Biochemist: The target is an IS3 family transposase from Rossellomorea marisflavi.

Target sequence: MSIRLKESSNHSSGVSCSSIVTAYEKCLIKLAGEQEQYSNKTKARVIQELKDQYDVMSLVEVAKIPRSTYYYWEQRLDRPDKYADVKAQILLVAHTYEGRYAYRRVTEHLKMMGFQHDPKTILRLMHEMGLAGTPN

Starting minibinder sequence: MKWMKVAKALDSMSLDELLKNQEELKKLIEEAEKSGEDFPEDLPPPKEGESELIKLLYKAAKVELSAELILAVLFSAIKMEAEKEKEKEKNQ

Computed backbone of the complex, before any changes:
Amino acid sequence: MSIRLKESSNHSSGVSCSSIVTAYEKCLIKLAGEQEQYSNKTKARVIQELKDQYDVMSLVEVAKIPRSTYYYWEQRLDRPDKYADVKAQILLVAHTYEGRYAYRRVTEHLKMMGFQHDPKTILRLMHEMGLAGTPN
Amino acid sequence: MKWMKVAKALDSMSLDELLKNQEELKKLIEEAEKSGEDFPEDLPPPKEGESELIKLLYKAAKVELSAELILAVLFSAIKMEAEKEKEKEKNQ
């Protein structure tokens, strides 16, 4: 593989399938390590990293995800998580009370620590975090 | 696997060593986060008797908290466990 420096050259100057595939696979391993299967979120991260170098439609084809799936994740990858601090506190409370994942008790504990959130919000976050997997 | 390196560090150090080596643990967690490695769902489940800190690490990584937040959660838990051990010693 001796792509030198931009011959830019006289080849079709379009996108080479093997070049895109190689770049995608390298970036995938760099970002997520070697795995047998990758999440659509991870694939979207790779496309987002490479979109300045390669056409997005070619990248989604290489990644074997729908274009709409890529744009769904692209909108979310750049969004800061405004609940990150609350999620960290939820984990600490769950660790302290050993498997007590009832959202009302978590909400009360968070309130005592200065985190006032509606109980429905706490329940939603716990569900997204997989901590509500043992509901009654 | 980068998350395994973090777990090994948590398992190989005492609570006092962990508190003294925050920067080393931070680097390992940052490396795991930046690698983009999906949390390996095929890791064996925590064994009976395995550290609660390793379980907490797995949960925090699965929720995709930032390295700073993972560190904060872990060190809060480490401080609590160190305090519990002092109280057990006092009551013996």

Structural biologist: Every structure and outcome here is a computed view of the interface, not a laboratory measurement.

Biochemist: I'm tempted to drop the binder edit Glu52Leu. Would I miss a better binder?

Structural biologist: No, predicted binding is about the same. On binder helix 4, Glu52 only grazes target His95, while leucine rests against it. Meanwhile, binder Glu64 loses its salt bridge to target Lys41, so the changes may cancel. The starting sequence remains the working design.

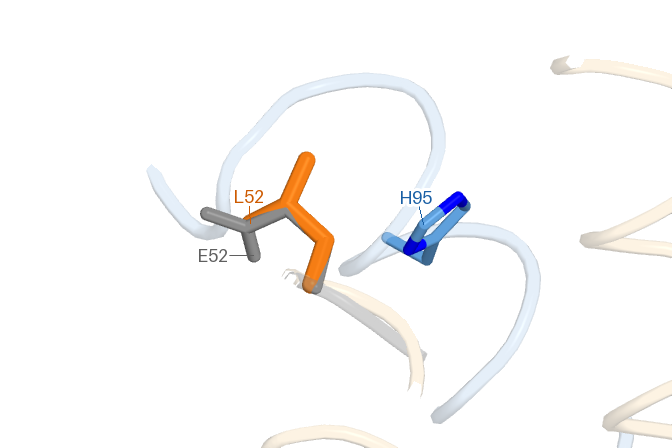
Glu52Leu beside target His95, with the old side chain gray, the new one orange and the target blue. Each close-up shows one of several predicted models, with close polar atoms joined by dashes; only those that persist from model to model count as bonds in the text.

Biochemist: Is binding enhanced by Ala77Glu?

Structural biologist: No, it is predicted to diminish. Ala77, on binder helix 5, sits against target His95, and with glutamate the binder cannot be placed reliably. A long, charged side chain may be hard to accommodate there.

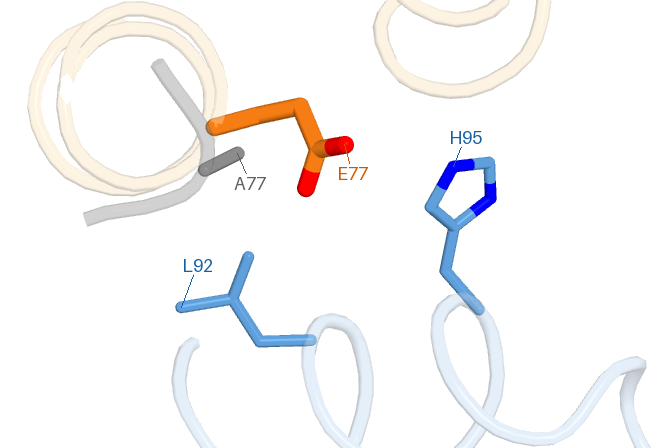
Ala77Glu with target Leu92 and His95.

Biochemist: True or false: with Glu81Gln, the binder no longer binds as well as the working design.

Structural biologist: False; it is expected to bind about as well. Removing this charge on helix 5 costs a glancing contact with target His95, and binder Ala77 also stops packing there. Neither loss seems to matter much, and the working design stays.

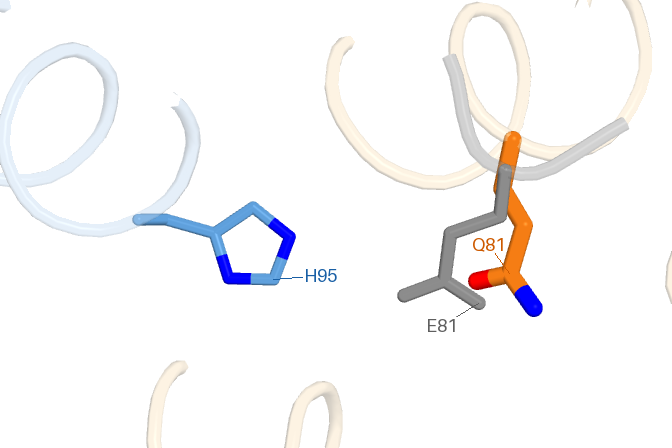
Glu81Gln near target His95.

Biochemist: Would skipping Val63Ile mean missing a better binder?

Structural biologist: Yes, keep it; predicted binding improves. Val63, on helix 4, lies against target Lys87 and Met129. Isoleucine, one carbon larger, keeps both and reaches target Leu91, plausibly filling a hydrophobic patch more fully. The pose shifts too: binder Asp38 meets target Asn40, and binder Glu64 trades its bridge to target Lys41 for contact with Trp73. This becomes the working design.

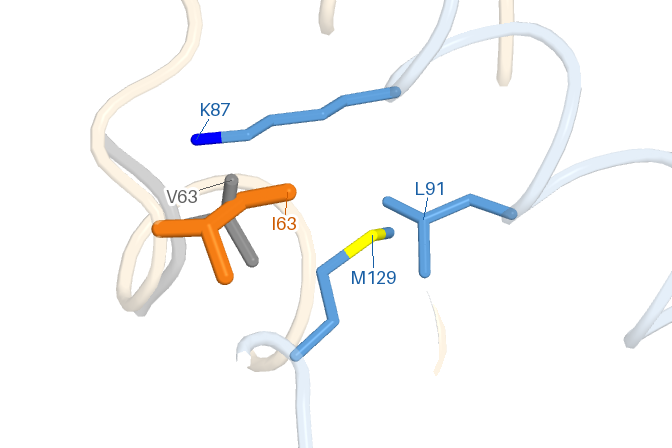
Val63Ile among target Lys87, Leu91 and Met129.

Biochemist: Does Met80Leu enhance binding?

Structural biologist: No, modelled binding is essentially unaltered. This helix 5 side chain moves from target Leu92 to Thr96 as the binder shifts, and the contacts with target Asn40 and Trp73 disappear. Either hydrophobic residue seems acceptable, and Met80 stays.

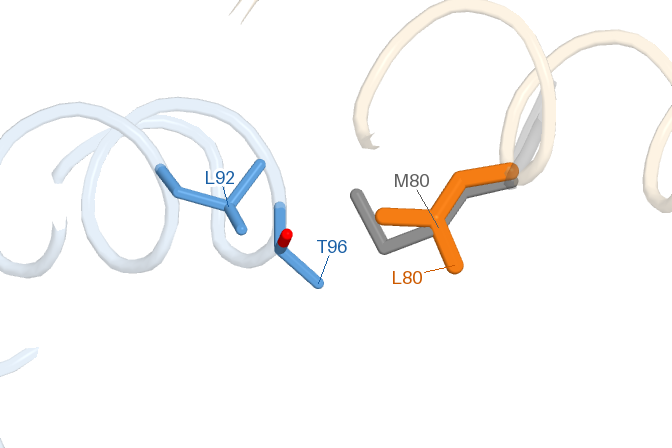
Met80Leu with target Leu92 and Thr96.

Biochemist: True or false: Leu56Phe weakens binding.

Structural biologist: True, and the predicted loss is large. Leu56, on helix 4, nestles against target Leu91 and His95, whereas the phenylalanine design has no dependable placement. The rigid aromatic ring is probably the wrong shape for that space.

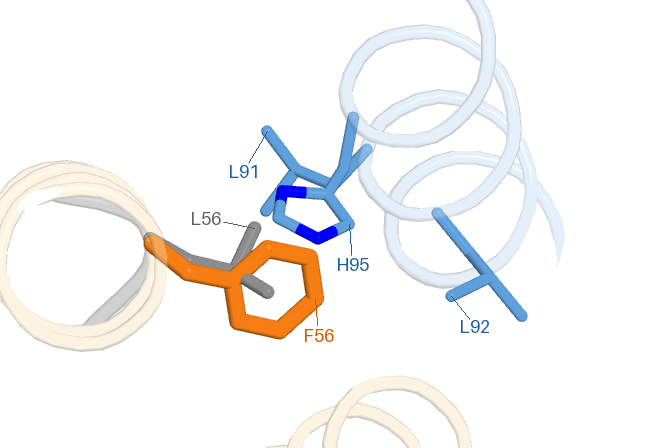
Leu56Phe with target Leu91, Leu92 and His95.

Biochemist: If I drop Leu56Ile, do I lose a better binder?

Structural biologist: No, drop it; computed binding declines. Isoleucine keeps target His95 but loses Leu91. In the shifted pose, binder Glu52 meets target His95 and binder Glu64 bridges to target Lys41, while the contact with target Asn40 goes. Since these side chains are isomers, shape appears to matter: branching next to the backbone may prevent isoleucine from reaching both partners.

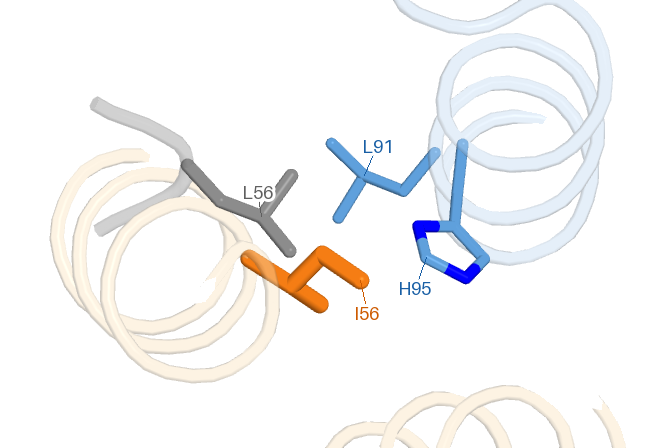
Leu56Ile beside target Leu91 and His95.

Biochemist: Is binding strengthened by Ile63Met?

Structural biologist: No, it is predicted to weaken. Methionine touches the same target residues, Lys87, Leu91 and Met129. Binder Phe39 and Glu41 even gain contact with target Tyr72, and binder Glu64 pairs with target Arg76, though the contact with target Asn40 is lost. These contacts don't explain the decline; perhaps flexible methionine costs more to hold still.

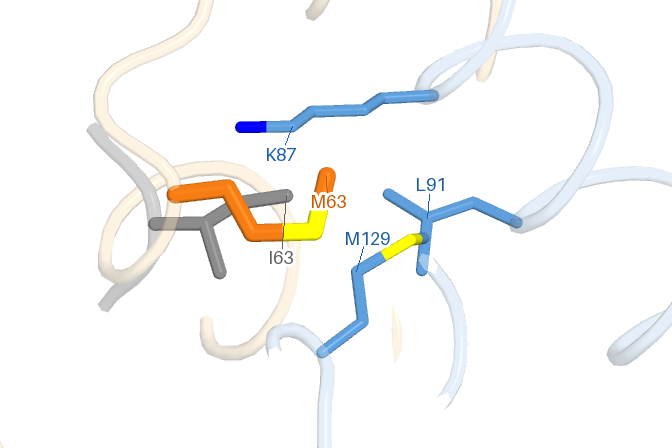
Ile63Met among target Lys87, Leu91 and Met129.

Biochemist: True or false: Ser76Met falls short of the working design.

Structural biologist: False; expected binding is much the same. Both side chains lean on target Leu92 from helix 5. The binder repositions, gaining the salt bridge to target Lys41 and losing contact with target Asn40 and Trp73. The extra hydrophobic length brings no evident benefit, so Ser76 stays.

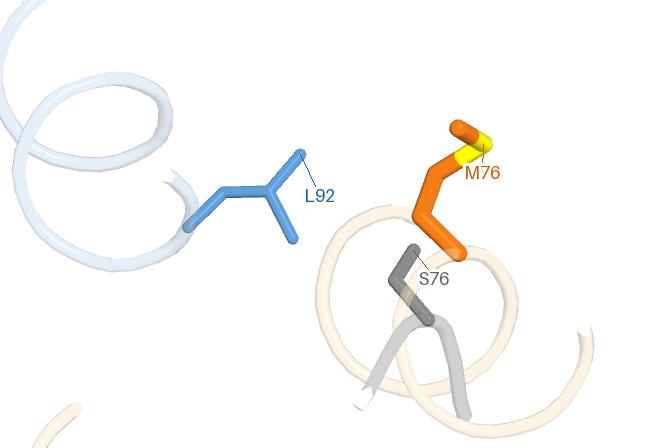
Ser76Met next to target Leu92.

Biochemist: I'm inclined to leave out Ser76Leu. Would that cost me an improvement?

Structural biologist: No, predicted binding declines. Serine fits against target Leu92, but leucine leaves the binder's position uncertain. Since methionine is tolerated, leucine's branched shape is a likelier cause than size alone.

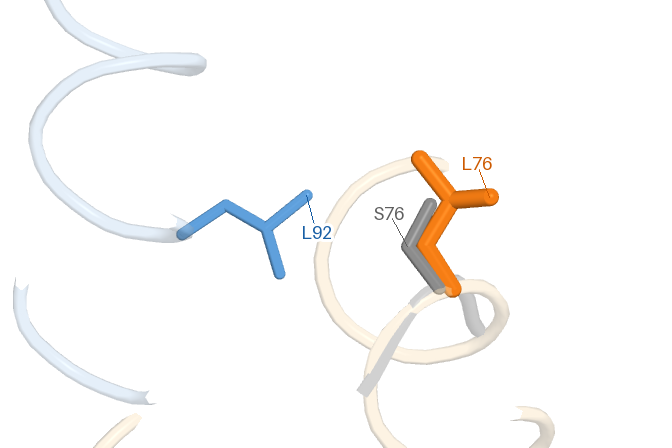
Ser76Leu next to target Leu92.

Biochemist: Does Leu65Met improve binding?

Structural biologist: No, modelled binding falls sharply. Leu65, in the loop between binder helices 4 and 5, covers target Ala84 and Ala88. With methionine, no convincing arrangement of the complex emerges. Those small alanines may form a shallow surface that leucine's forked end covers better than a slender chain.

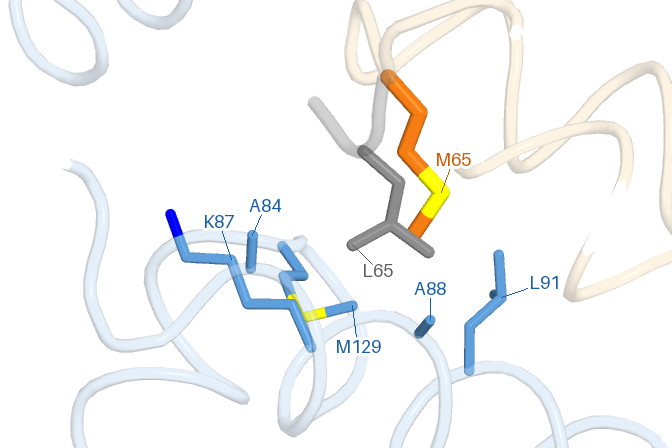
Leu65Met with target Ala84, Lys87, Ala88, Leu91 and Met129.

Biochemist: True or false: with Lys34Asp, the binder holds the target less well.

Structural biologist: False; it is predicted to bind better. Lys34, on helix 3, has no stable partner. Aspartate settles against target Ser39 and Asn40 and hydrogen-bonds to the target backbone at Asn40 and Lys41, while its own backbone bonds to target Trp73. A short carboxylate is well suited to accepting bonds from backbone amides, which may explain the gain.

As the pose shifts, binder Glu33 meets target Trp73 and the backbone of binder Ser35 bonds to target Thr69. Binder Asp38 and Glu64 leave target Asn40 and Trp73, respectively. The working design now carries Lys34Asp/Val63Ile.

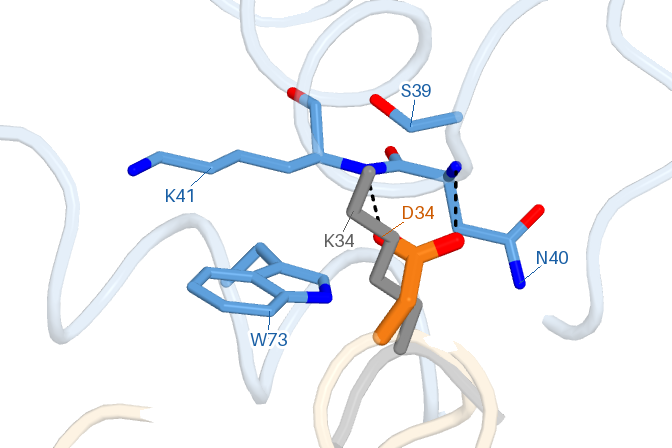
Lys34Asp with target Ser39, Asn40, Lys41 and Trp73.

Biochemist: Would I miss a better binder by dropping Asp34Asn?

Structural biologist: No, drop it; computed binding weakens. Asparagine keeps none of aspartate's contacts. The binder shifts, its Glu33 and Ser35 lose their partners, and its Leu69 leaves target Ala88, although contacts form elsewhere with target His95 and Lys41. The two side chains are similar in shape, which suggests that the charged carboxylate matters.

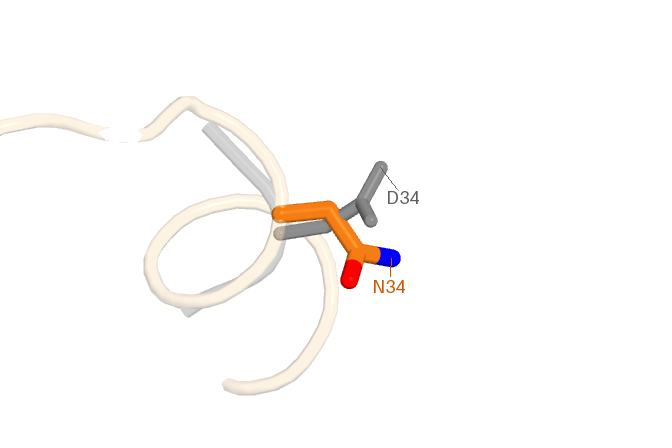
Asp34Asn, with no target residue near enough to draw.

Biochemist: Is binding enhanced by Glu33Asp?

Structural biologist: No, the prediction is essentially unchanged. Glu33, on helix 3, lies against target Trp73, while the shorter aspartate only brushes target Tyr72 and Trp73. That packing apparently contributes little, and Glu33 stays.

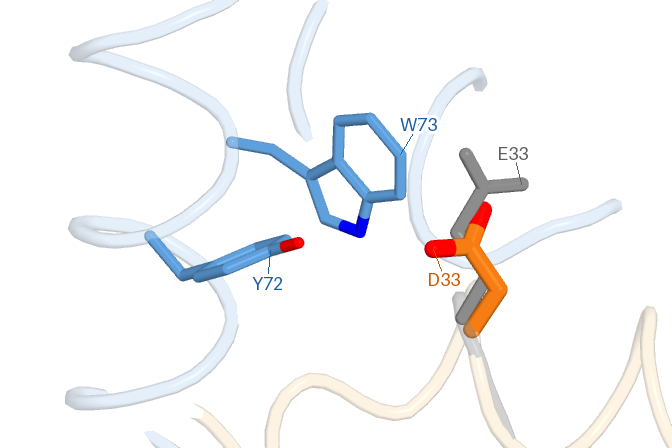
Glu33Asp near target Tyr72 and Trp73.

Biochemist: True or false: Phe39Tyr binds less well than the working design.

Structural biologist: False; predicted binding improves. Phe39, in a binder loop, makes no consistent contact, but tyrosine rests against target Tyr72. Binder Ile63 also regains contacts with target Lys87 and Leu91 that have slipped in the working design. The hydroxyl may suit a partly exposed site, though no hydrogen bond to the target appears. Phe39Tyr joins the working design.

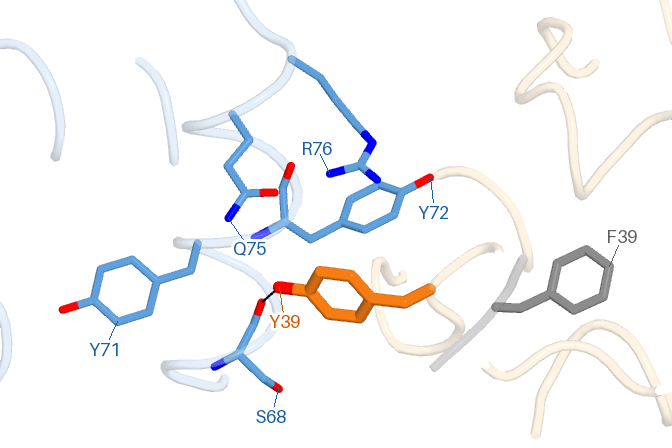
Phe39Tyr with target Ser68, Tyr71, Tyr72, Gln75 and Arg76.

Biochemist: Suppose I set Leu69Tyr aside. Am I passing up a better binder?

Structural biologist: No, binding is expected to decline. Leu69, on helix 5, covers target Ala84 and Ala88, and tyrosine adds target Asp85. However, binder Ile63 loses target Lys87 and Leu91, and binder Leu65 loses target Ala84. The larger ring may lift its neighbours off the surface.

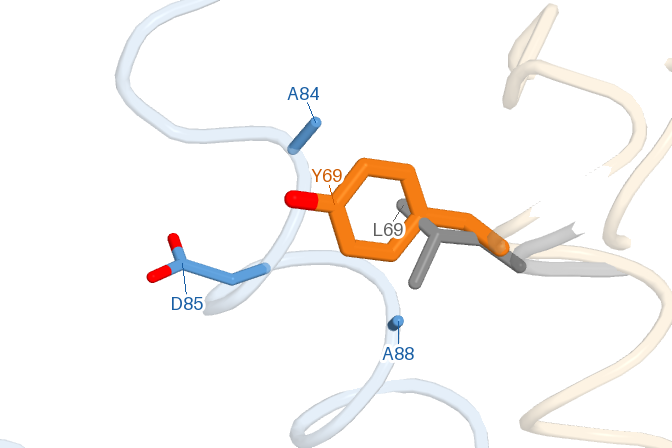
Leu69Tyr beside target Ala84, Asp85 and Ala88.

Biochemist: Does Ala77Gly strengthen binding?

Structural biologist: No, modelled binding diminishes. In the working design, Ala77 just skims target Leu92 and His95, and glycine makes no lasting contact. Glycine may also destabilize helix 5. Together with the glutamate result, this suggests a preference for a small residue that favors a helix.

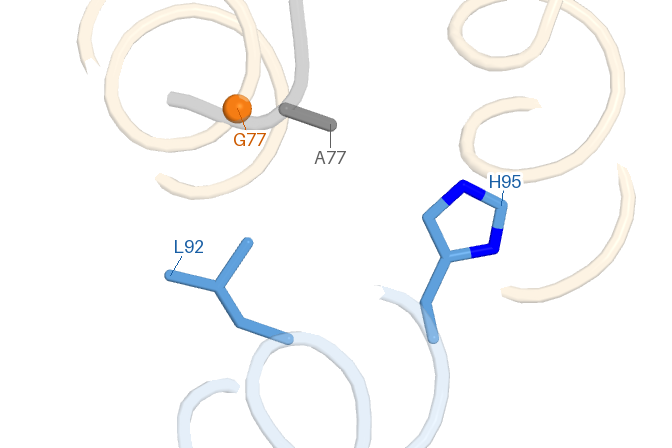
Ala77Gly with target Leu92 and His95.

Biochemist: True or false: Lys59Tyr reduces binding.

Structural biologist: True, according to the prediction. Lys59, on helix 4, lies along target Leu91, and tyrosine adds target Leu131. Binder Glu52 and Glu81 also engage target His95, but binder Tyr39 loses target Tyr72. That loss may outweigh the additions, though the contacts don't settle it.

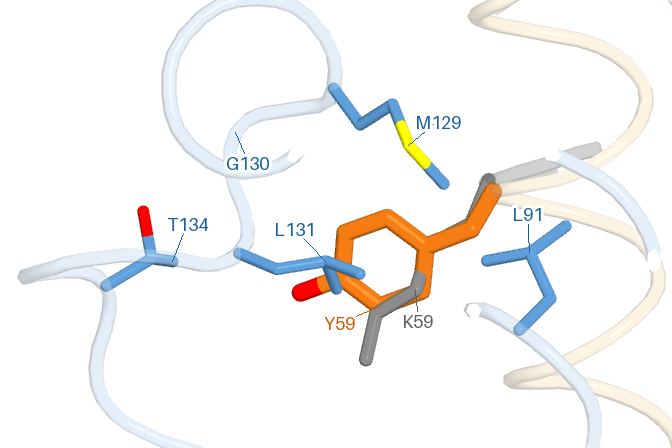
Lys59Tyr with target Leu91, Met129, Gly130, Leu131 and Thr134.

Biochemist: I'm tempted to drop Asp34Glu. Would I miss a better binder?

Structural biologist: No, predicted binding declines. Glutamate touches target Ser39 and Lys41, and its backbone bonds to target Lys41 and Trp73. But the side-chain bonds to the target backbone at Asn40 and Lys41 are gone. Charge alone seems insufficient, as the extra carbon probably misplaces the carboxylate.

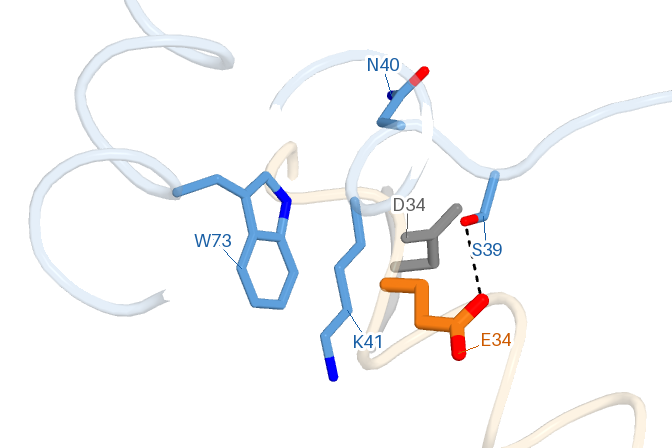
Asp34Glu with target Ser39, Asn40, Lys41 and Trp73.

Biochemist: Which design comes out best overall?

Structural biologist: The one carrying Lys34Asp/Phe39Tyr/Val63Ile. It is predicted to bind far better than the start, with moderate confidence in its modelled interface.

Final sequence: MKWMKVAKALDSMSLDELLKNQEELKKLIEEAEDSGEDYPEDLPPPKEGESELIKLLYKAAKIELSAELILAVLFSAIKMEAEKEKEKEKNQ

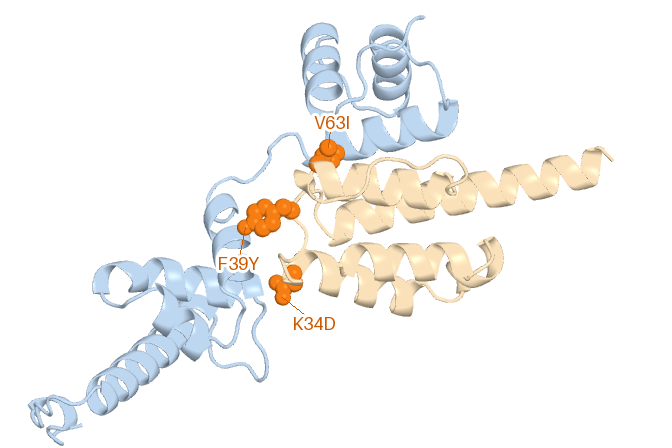
The final complex, with the target pale blue, the binder pale orange and the Lys34Asp/Phe39Tyr/Val63Ile side chains as orange spheres.

Biochemist: So what does this target want from a binder?

Structural biologist: The predictions favor closely fitted aliphatic side chains along the target's helical face from Ala84 to His95. That means binder Leu56 against target Leu91 and His95, binder Ile63 against target Lys87, Leu91 and Met129, and binder Leu65 and Leu69 over target Ala84 and Ala88. They also favor a second foothold: a short carboxylate at binder position 34 for the target backbone at Asn40 and Lys41, and tyrosine at binder position 39 for target Tyr72.

On the binder, positions 33, 52, 80 and 81 tolerate the edits tried, 76 accepts serine or methionine, and 77 does best with alanine. The predictions argue against aromatic rings at 56, 59 and 69, isoleucine at 56, methionine at 63 or 65, leucine at 76, glutamate or glycine at 77, and asparagine or glutamate at 34. Extra contacts alone are a poor guide, since the side chain that adds one can disturb others.